Interviewer: The target is an ArsR/SmtB family transcription factor from Kocuria: MSTATLTHTSALSRLGHALSDDARTRILLALREAPARPSELAGALGVSKQVMSNQLACLRGCGLVTATAEGRNVWYVLAEPRLGQALGDLLELTLTLDPDCCSAEGCTCT

The starting minibinder is: MSEKEKKISELLKEALEKKESYKIGYALYTEGDGDVELVERILEEAGANKKAIRTFRIYVKAWNQ

The predicted pose of the binder on its target:
Amino acid sequence: MSTATLTHTSALSRLGHALSDDARTRILLALREAPARPSELAGALGVSKQVMSNQLACLRGCGLVTATAEGRNVWYVLAEPRLGQALGDLLELTLTLDPDCCSAEGCTCT
Amino acid sequence: MSEKEKKISELLKEALEKKESYKIGYALYTEGDGDVELVERILEEAGANKKAIRTFRIYVKAWNQ
Repeated sequence: MSTATLTHTSALSRLGHALSDDARTRILLALREAPARPSELAGALGVSKQVMSNQLACLRGCGLVTATAEGRNVWYVLAEPRLGQALGDLLELTLTLDPDCCSAEGCTCT
Repeated sequence: MSEKEKKISELLKEALEKKESYKIGYALYTEGDGDVELVERILEEAGANKKAIRTFRIYVKAWNQ
């Protein structure tokens, strides 16, 4: 197994880990629709500002979101120009997958 | 209009029609090659309102810094 193969496995697993949390996924999907301020995201997800700040710090640390000042506001966006399309493609793929696929013997993904 | 500009226009029109604002920034950095003036012009020609232009400028600041 090549070093490049192990690196790709680790990168994809790290992204999968970031996406495994419902709140993080909801934040990323909201940011596909529009840039957002932390208060708007907190309101939309129904969580406190501190909980949202922690979630945004996690996503920023993973390199999935970034923040910029515009006017008197701090706006979050998806960190990478291709990420919004990639998330859309993943969503389309997962919506067509067999919902019973995790019922296989030995599966732990449920 | 060039093939590049046609692709930019298609992405921007989708963004406006489907409320997929990330495509505004995506168009800038993929097909637009970071050419802010070109992409802004095409966005305006596609019928963007003030909110869409502000959204574009947020992406410019976020991804050009």

Designer: All structures and binding changes here are computed predictions, not observations.

Interviewer: The first mutant changes the binder's isoleucine 58 to tyrosine and alanine 62 to histidine. Ile58 rests against the target's Pro35, Glu70 and Trp75, and Ala62 against its Thr68. What happens?

Designer: Predicted binding is much weaker. Tyr58 trades the target's Glu70 for Val77, His62 hydrogen-bonds to its Thr66 and Thr68, and the binder's Tyr29 loses the target's Pro81. The larger rings may prevent the binder from seating closely.

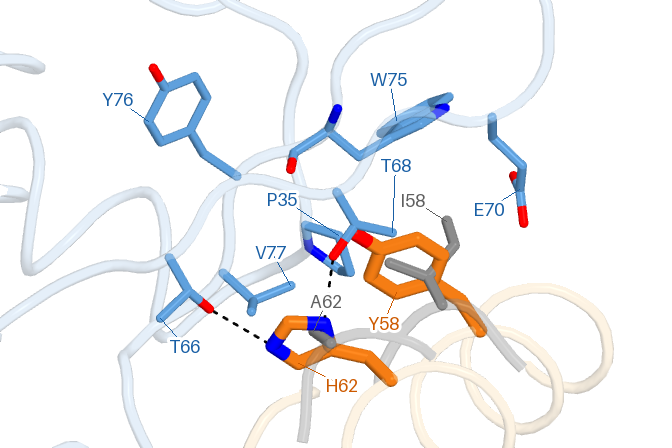
Isoleucine 58 to tyrosine and alanine 62 to histidine near Pro35, Thr68 and Trp75, with old side chains gray, new ones orange and target residues blue. The close-ups each come from a single predicted structure, whose polar contacts are dashed; the discussion ignores those that don't recur across predictions.

Interviewer: Back on the starting design, take glutamate 20 to phenylalanine and tyrosine 22 to arginine. Glu20, in a loop, grazes the target's Arg32 and Glu33. Tyr22 lies against its Arg32, Gly84 and Gln85, hydrogen-bonding to Arg32 and Gln85.

Designer: This gives far weaker predicted binding, with no reliable placement of the binder. An arginine beside the target's Arg32 could be repelled, though either substitution may be responsible.

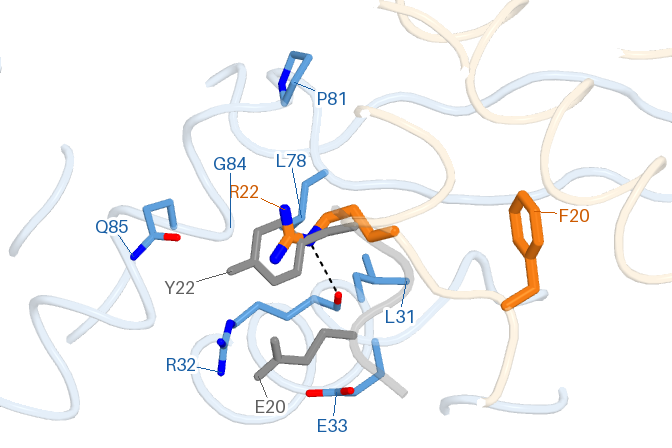
Glutamate 20 to phenylalanine and tyrosine 22 to arginine near the target's Arg32, Glu33 and Gln85.

Interviewer: What about serine 21 to asparagine with isoleucine 58 to serine? Ser21 hydrogen-bonds to the target's backbone at Arg32 and Glu33 and touches Ala34, while Ile58 covers its Pro35 and Trp75.

Designer: Predicted binding is again much weaker, and the binding position is uncertain. Serine probably leaves that nonpolar patch poorly covered, but the asparagine may contribute.

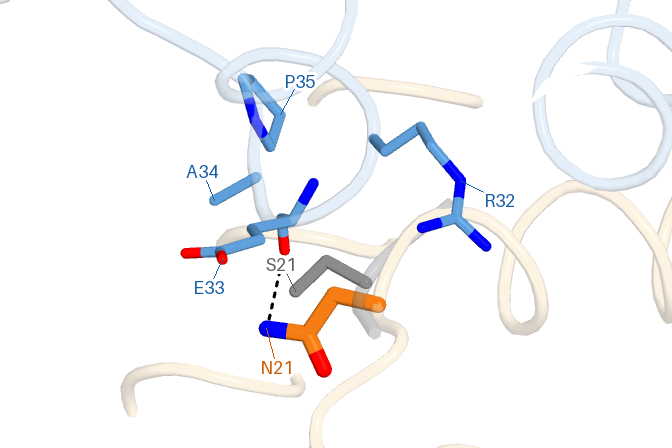
Serine 21 to asparagine beside the target's Arg32, Glu33 and Ala34.

Interviewer: And lysine 23 to leucine? Lys23 only brushes the target's Gln85.

Designer: Predicted binding is stronger, making this the best design so far. Leu23 is just as peripheral, but the binder's Trp63 gains a hydrogen bond to the target's Ala79 backbone. Leucine's own contacts don't explain the gain.

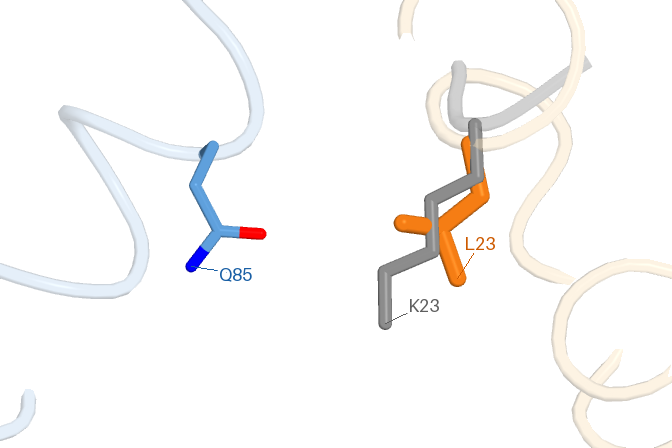
Lysine 23 to leucine near the target's Gln85.

Interviewer: With Leu23 kept, try glutamate 20 to proline and lysine 50 to glutamate. Glu20 skims the target's Arg32 and Glu33, and Lys50 has no lasting contact.

Designer: The pair makes predicted binding much weaker. Contacts at both positions stay similar, but the binder's Ser21 loses the target's Ala34. Proline may distort the loop, although the charge reversal could also matter.

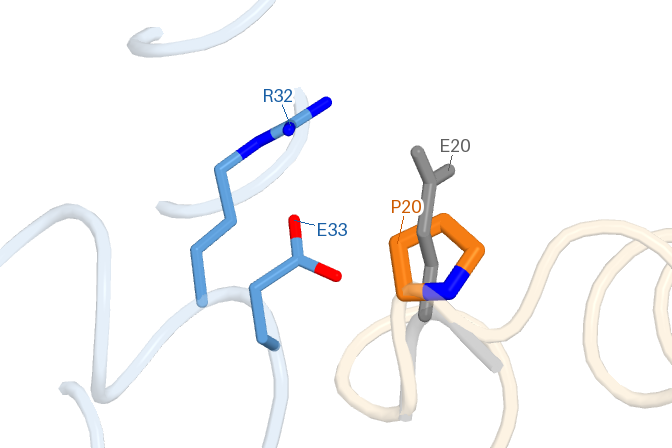
Glutamate 20 to proline by the target's Arg32 and Glu33.

Interviewer: Suppose we change that same glutamate 20 to arginine, plus glutamine 65 to histidine? Gln65 lightly touches the target's Thr68.

Designer: Predicted binding is weaker. Arg20 forms a salt bridge with the target's Glu33 but sits near its Arg32, where repulsion may outweigh the benefit. His65 makes no steady contact, and the binder's Trp63 loses its bond to the target's Ala79.

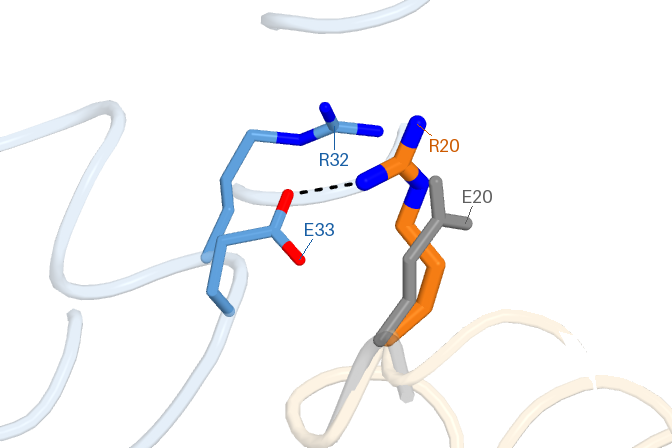
Glutamate 20 to arginine near the target's Arg32 and Glu33.

Interviewer: Next come serine 21 to tyrosine and threonine 55 to serine. Ser21 meets the target's Glu33 backbone and Ala34, and Thr55 its Pro35.

Designer: Stronger predicted binding makes this the best design so far. Tyr21 lies against the target's Glu33 and Ala34, with backbone hydrogen bonds to Arg32 and Glu33. Ser55 keeps the Pro35 contact, and the binder's Arg54 reaches the target's Trp75. The ring's broader coverage may help, but neither substitution appears alone.

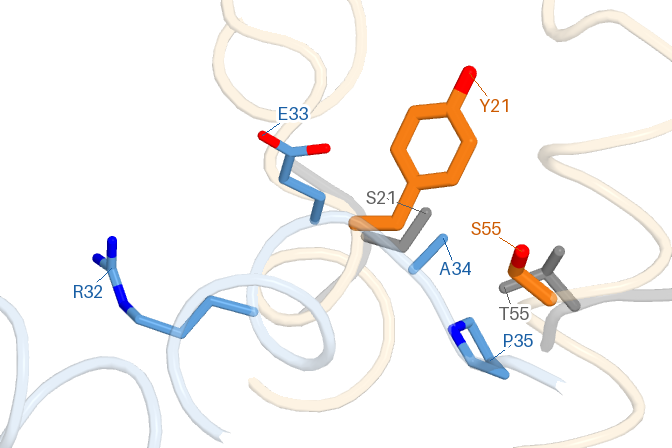
Serine 21 to tyrosine and threonine 55 to serine beside the target's Glu33, Ala34 and Pro35.

Interviewer: Building on that, how do lysine 19 to proline and glutamate 20 to glutamine fare? Lys19 grazes the target's Glu33, and Glu20 now forms a salt bridge with its Arg32.

Designer: They give much weaker predicted binding. Pro19 loses contact, and Gln20 only brushes the target's Glu33. The binder's Tyr21 and Tyr22 lose their hydrogen bonds to the target's Arg32, with Tyr22 bonding instead to its backbone at Glu33, Pro81 and Gly84. Proline may be shifting the whole segment.

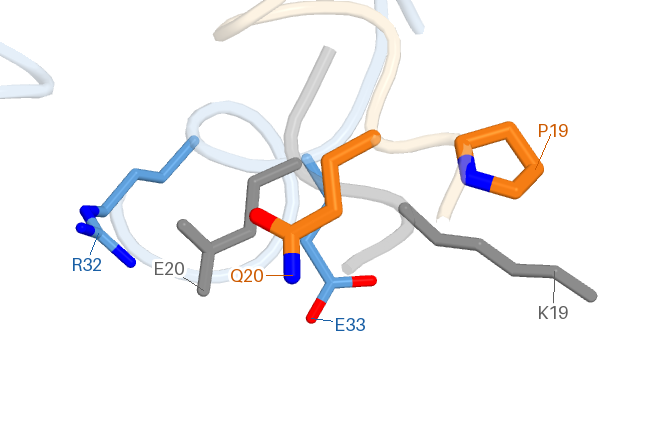
Lysine 19 to proline and glutamate 20 to glutamine near the target's Arg32 and Glu33.

Interviewer: Consider tyrosine 22 to phenylalanine and tyrosine 59 to phenylalanine. Tyr22 hydrogen-bonds to the target's Arg32 and Gln85, and Tyr59 leans on its Pro35 and Val77.

Designer: Predicted binding is about the same, so the tyrosines stay. Both rings keep their packing, and Phe22 retains the backbone bond to the target's Arg32 while losing the side-chain hydrogen bonds. The hydroxyls appear dispensable.

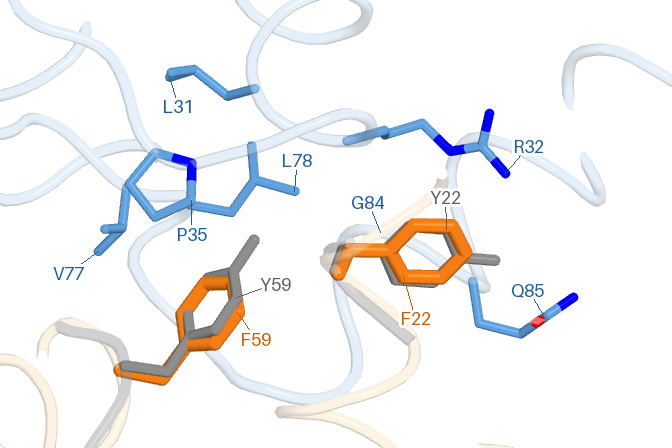
Tyrosine 22 to phenylalanine and tyrosine 59 to phenylalanine among the target's Arg32, Pro35, Val77 and Gln85.

Interviewer: What of tyrosine 22 to glutamate with tyrosine 26 to leucine? Tyr22 spans the target's Arg32, Gly84 and Gln85, and Tyr26 contacts its Arg82 and Gln85.

Designer: Predicted binding becomes far weaker. Both replacements make only glancing contact, and the binder's Tyr21 loses its backbone bond to the target's Arg32. A complementary charge apparently cannot make up for the lost aromatic surface.

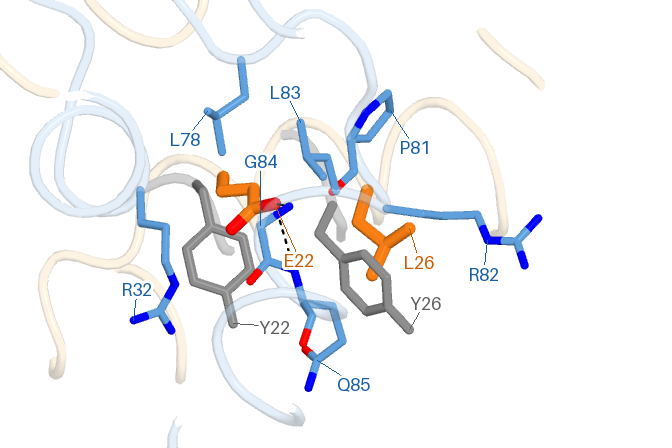
Tyrosine 22 to glutamate and tyrosine 26 to leucine near the target's Arg32, Arg82 and Gln85.

Interviewer: Now tyrosine 29 to isoleucine and tryptophan 63 to tyrosine. Tyr29 touches the target's Pro81. Trp63 covers its Val77 and Ala79 through Pro81, hydrogen-bonding to the Leu78 and Ala79 backbone.

Designer: Predicted binding is stronger, and this becomes the best design so far. Ile29 keeps the target's Pro81, while Tyr63 keeps Val77, Pro81 and the Leu78 bond. The binder's Tyr26 moves from the target's Gln85 to Pro81, and its Lys61 forms a salt bridge with the target's Glu70. Smaller side chains may let the helices settle better.

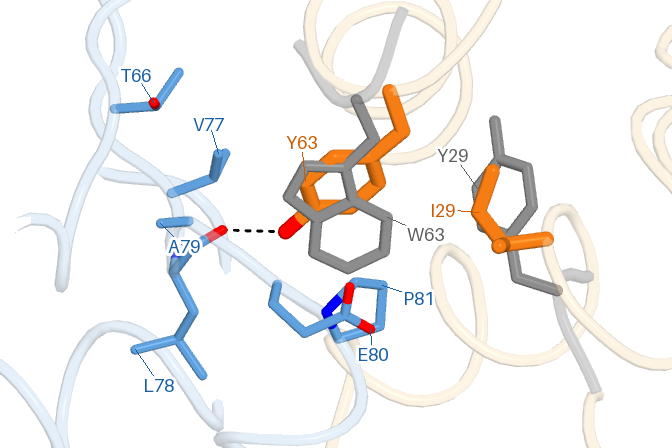
Tyrosine 29 to isoleucine and tryptophan 63 to tyrosine by the target's Val77, Leu78 and Pro81.

Interviewer: From there, take glutamate 20 to glutamine and leucine 23 to phenylalanine. Glu20 pairs with the target's Arg32, and Leu23 skims its Gln85.

Designer: The result is weaker predicted binding. Gln20 hydrogen-bonds to the target's Arg32 in place of the salt bridge, and Phe23 remains peripheral. These contacts don't reveal which substitution is costly.

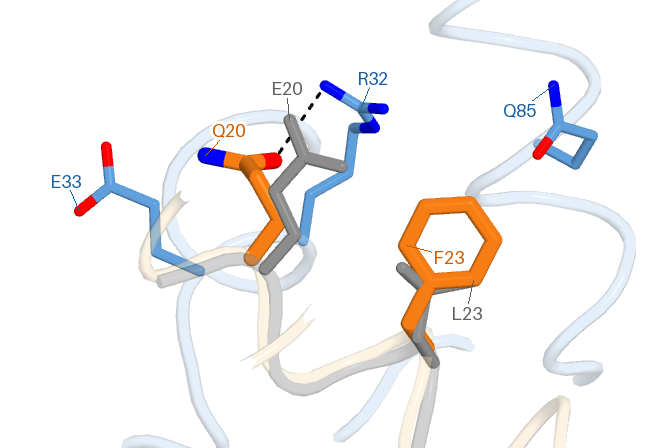
Glutamate 20 to glutamine and leucine 23 to phenylalanine near the target's Arg32 and Gln85.

Interviewer: And arginine 54 to histidine with arginine 57 to glutamate? Arg54 lies against the target's Trp75, and Arg57 grazes its Glu70.

Designer: Predicted binding hardly changes, so neither is kept. His54 touches the target's Trp75 and hydrogen-bonds to Glu70. That may offset Glu57 bringing a like charge near Glu70 and the binder's Lys61 losing its salt bridge.

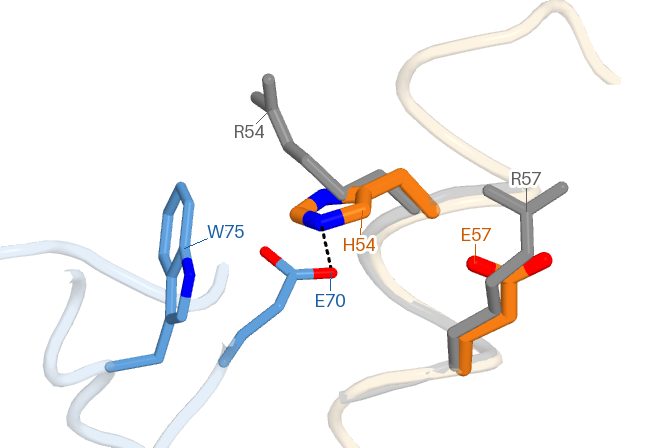
Arginine 54 to histidine and arginine 57 to glutamate beside the target's Glu70 and Trp75.

Interviewer: How about lysine 19 to valine and isoleucine 29 to leucine? Lys19 brushes the target's Glu33, and Ile29 meets its Pro81.

Designer: Predicted binding is similar, and both are left behind. Val19 settles against the target's Glu33 and Leu29 still meets Pro81, suggesting either branched shape suits position 29.

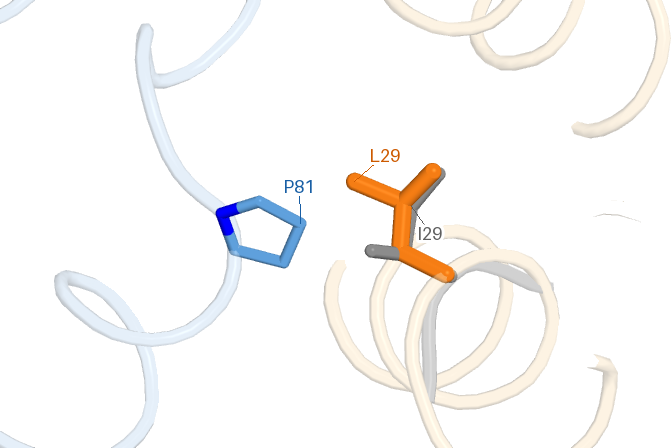
Isoleucine 29 to leucine against the target's Pro81.

Interviewer: What does glutamate 20 to isoleucine do alone, given Glu20's salt bridge to the target's Arg32?

Designer: It leaves predicted binding essentially unchanged and isn't kept. The bridge goes, as does the side-chain hydrogen bond from the binder's Tyr22 to that arginine. Neither seems essential, so lost charge alone probably doesn't explain the earlier weaker mutants at position 20.

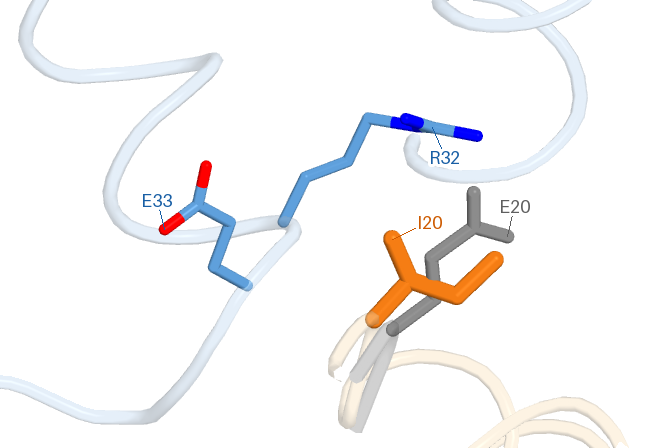
Glutamate 20 to isoleucine near the target's Arg32 and Glu33.

Interviewer: And lysine 51 to tryptophan? Lys51 just reaches the target's Ala34.

Designer: There is no real change in predicted binding, so lysine stays. Trp51 finds no lasting contact, and its bulk presumably goes unused.

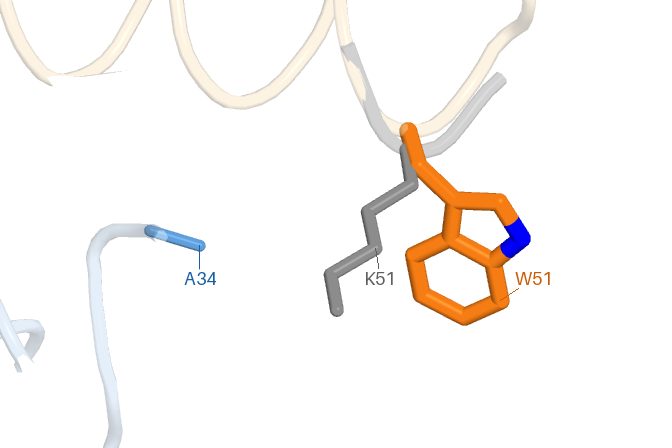
Lysine 51 to tryptophan near the target's Ala34.

Interviewer: Try lysine 19 to arginine and isoleucine 29 to valine, where the old residues graze the target's Glu33 and rest on its Pro81, respectively.

Designer: Predicted binding holds level, and neither carries forward. Both contacts persist, so even a short nonpolar side chain seems enough at position 29.

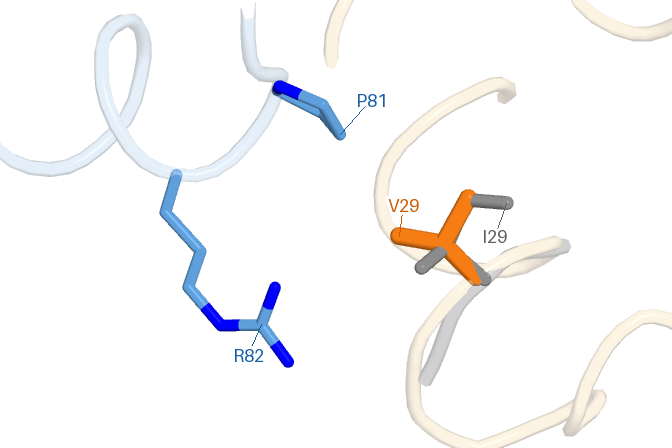
Isoleucine 29 to valine beside the target's Pro81 and Arg82.

Interviewer: What about tyrosine 22 to glutamine and tyrosine 63 to glutamine? Tyr22 covers the target's Arg32, Gly84 and Gln85, and Tyr63 its Val77 and Pro81.

Designer: Predicted binding is far weaker. Gln22 keeps only the target's Arg32, Gln63 disengages, and the binder's Tyr21 loses a backbone bond. Its Lys61 and Gln65 reach the target's Thr68 as Ala62 leaves it. Flexible amides probably cannot replace the rings' broad packing.

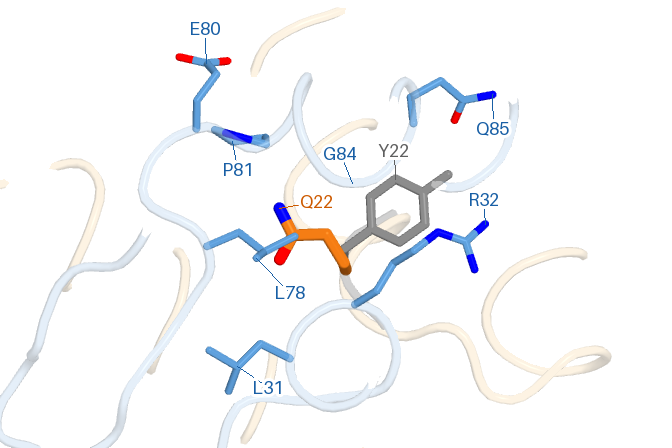
Tyrosine 22 to glutamine near the target's Arg32, Gly84 and Gln85.

Interviewer: And lysine 61 to asparagine, where Lys61 forms a salt bridge with the target's Glu70?

Designer: Predicted binding stays about even, so Lys61 remains. Asn61 touches the target's Thr68 and hydrogen-bonds to Glu70 and the Ala69 backbone, which likely compensates.

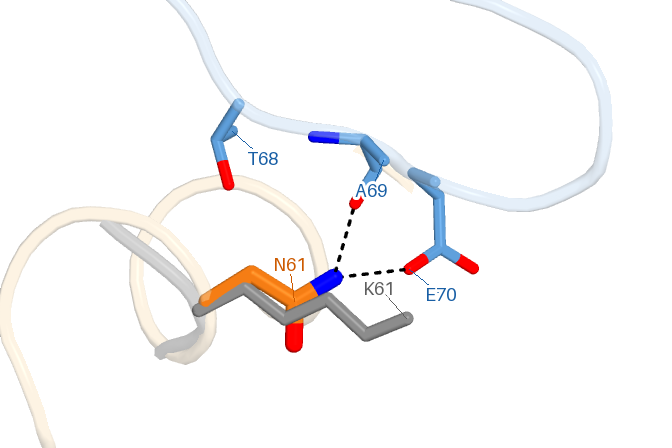
Lysine 61 to asparagine beside the target's Thr68, Ala69 and Glu70.

Interviewer: Which design is best overall?

Designer: The one carrying Tyr21, Leu23, Ile29, Ser55 and Tyr63, with much stronger predicted binding than the start: MSEKEKKISELLKEALEKKEYYLIGYALITEGDGDVELVERILEEAGANKKAIRSFRIYVKAYNQ

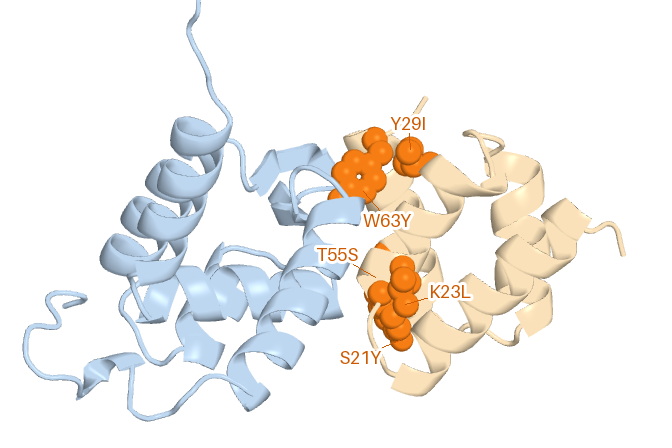
The final complex, with the target pale blue, the binder pale orange and side chains that differ from the start as orange spheres.

Interviewer: What does this target want from a binder?

Designer: The predictions favor aromatic rings at binder positions 21 and 22, with backbone hydrogen bonds to the target's Arg32 and Glu33. They favor binder Tyr26, a branched nonpolar residue at 29 and Tyr63 around the target's Pro81, plus Leu23 at the edge. Along the binder's last helix, they favor a small residue at 55, Ile58 and a ring at 59 over the target's Pro35, Trp75 and Val77, with Ala62 against its Thr68. The salt bridges from binder positions 20 and 61 look replaceable.

Judging from paired substitutions, the things to avoid in the binder are proline at 19 or 20, arginine at 20, nonaromatic polar residues at 22 or 63, serine at 58, and added bulk at 58 and 62.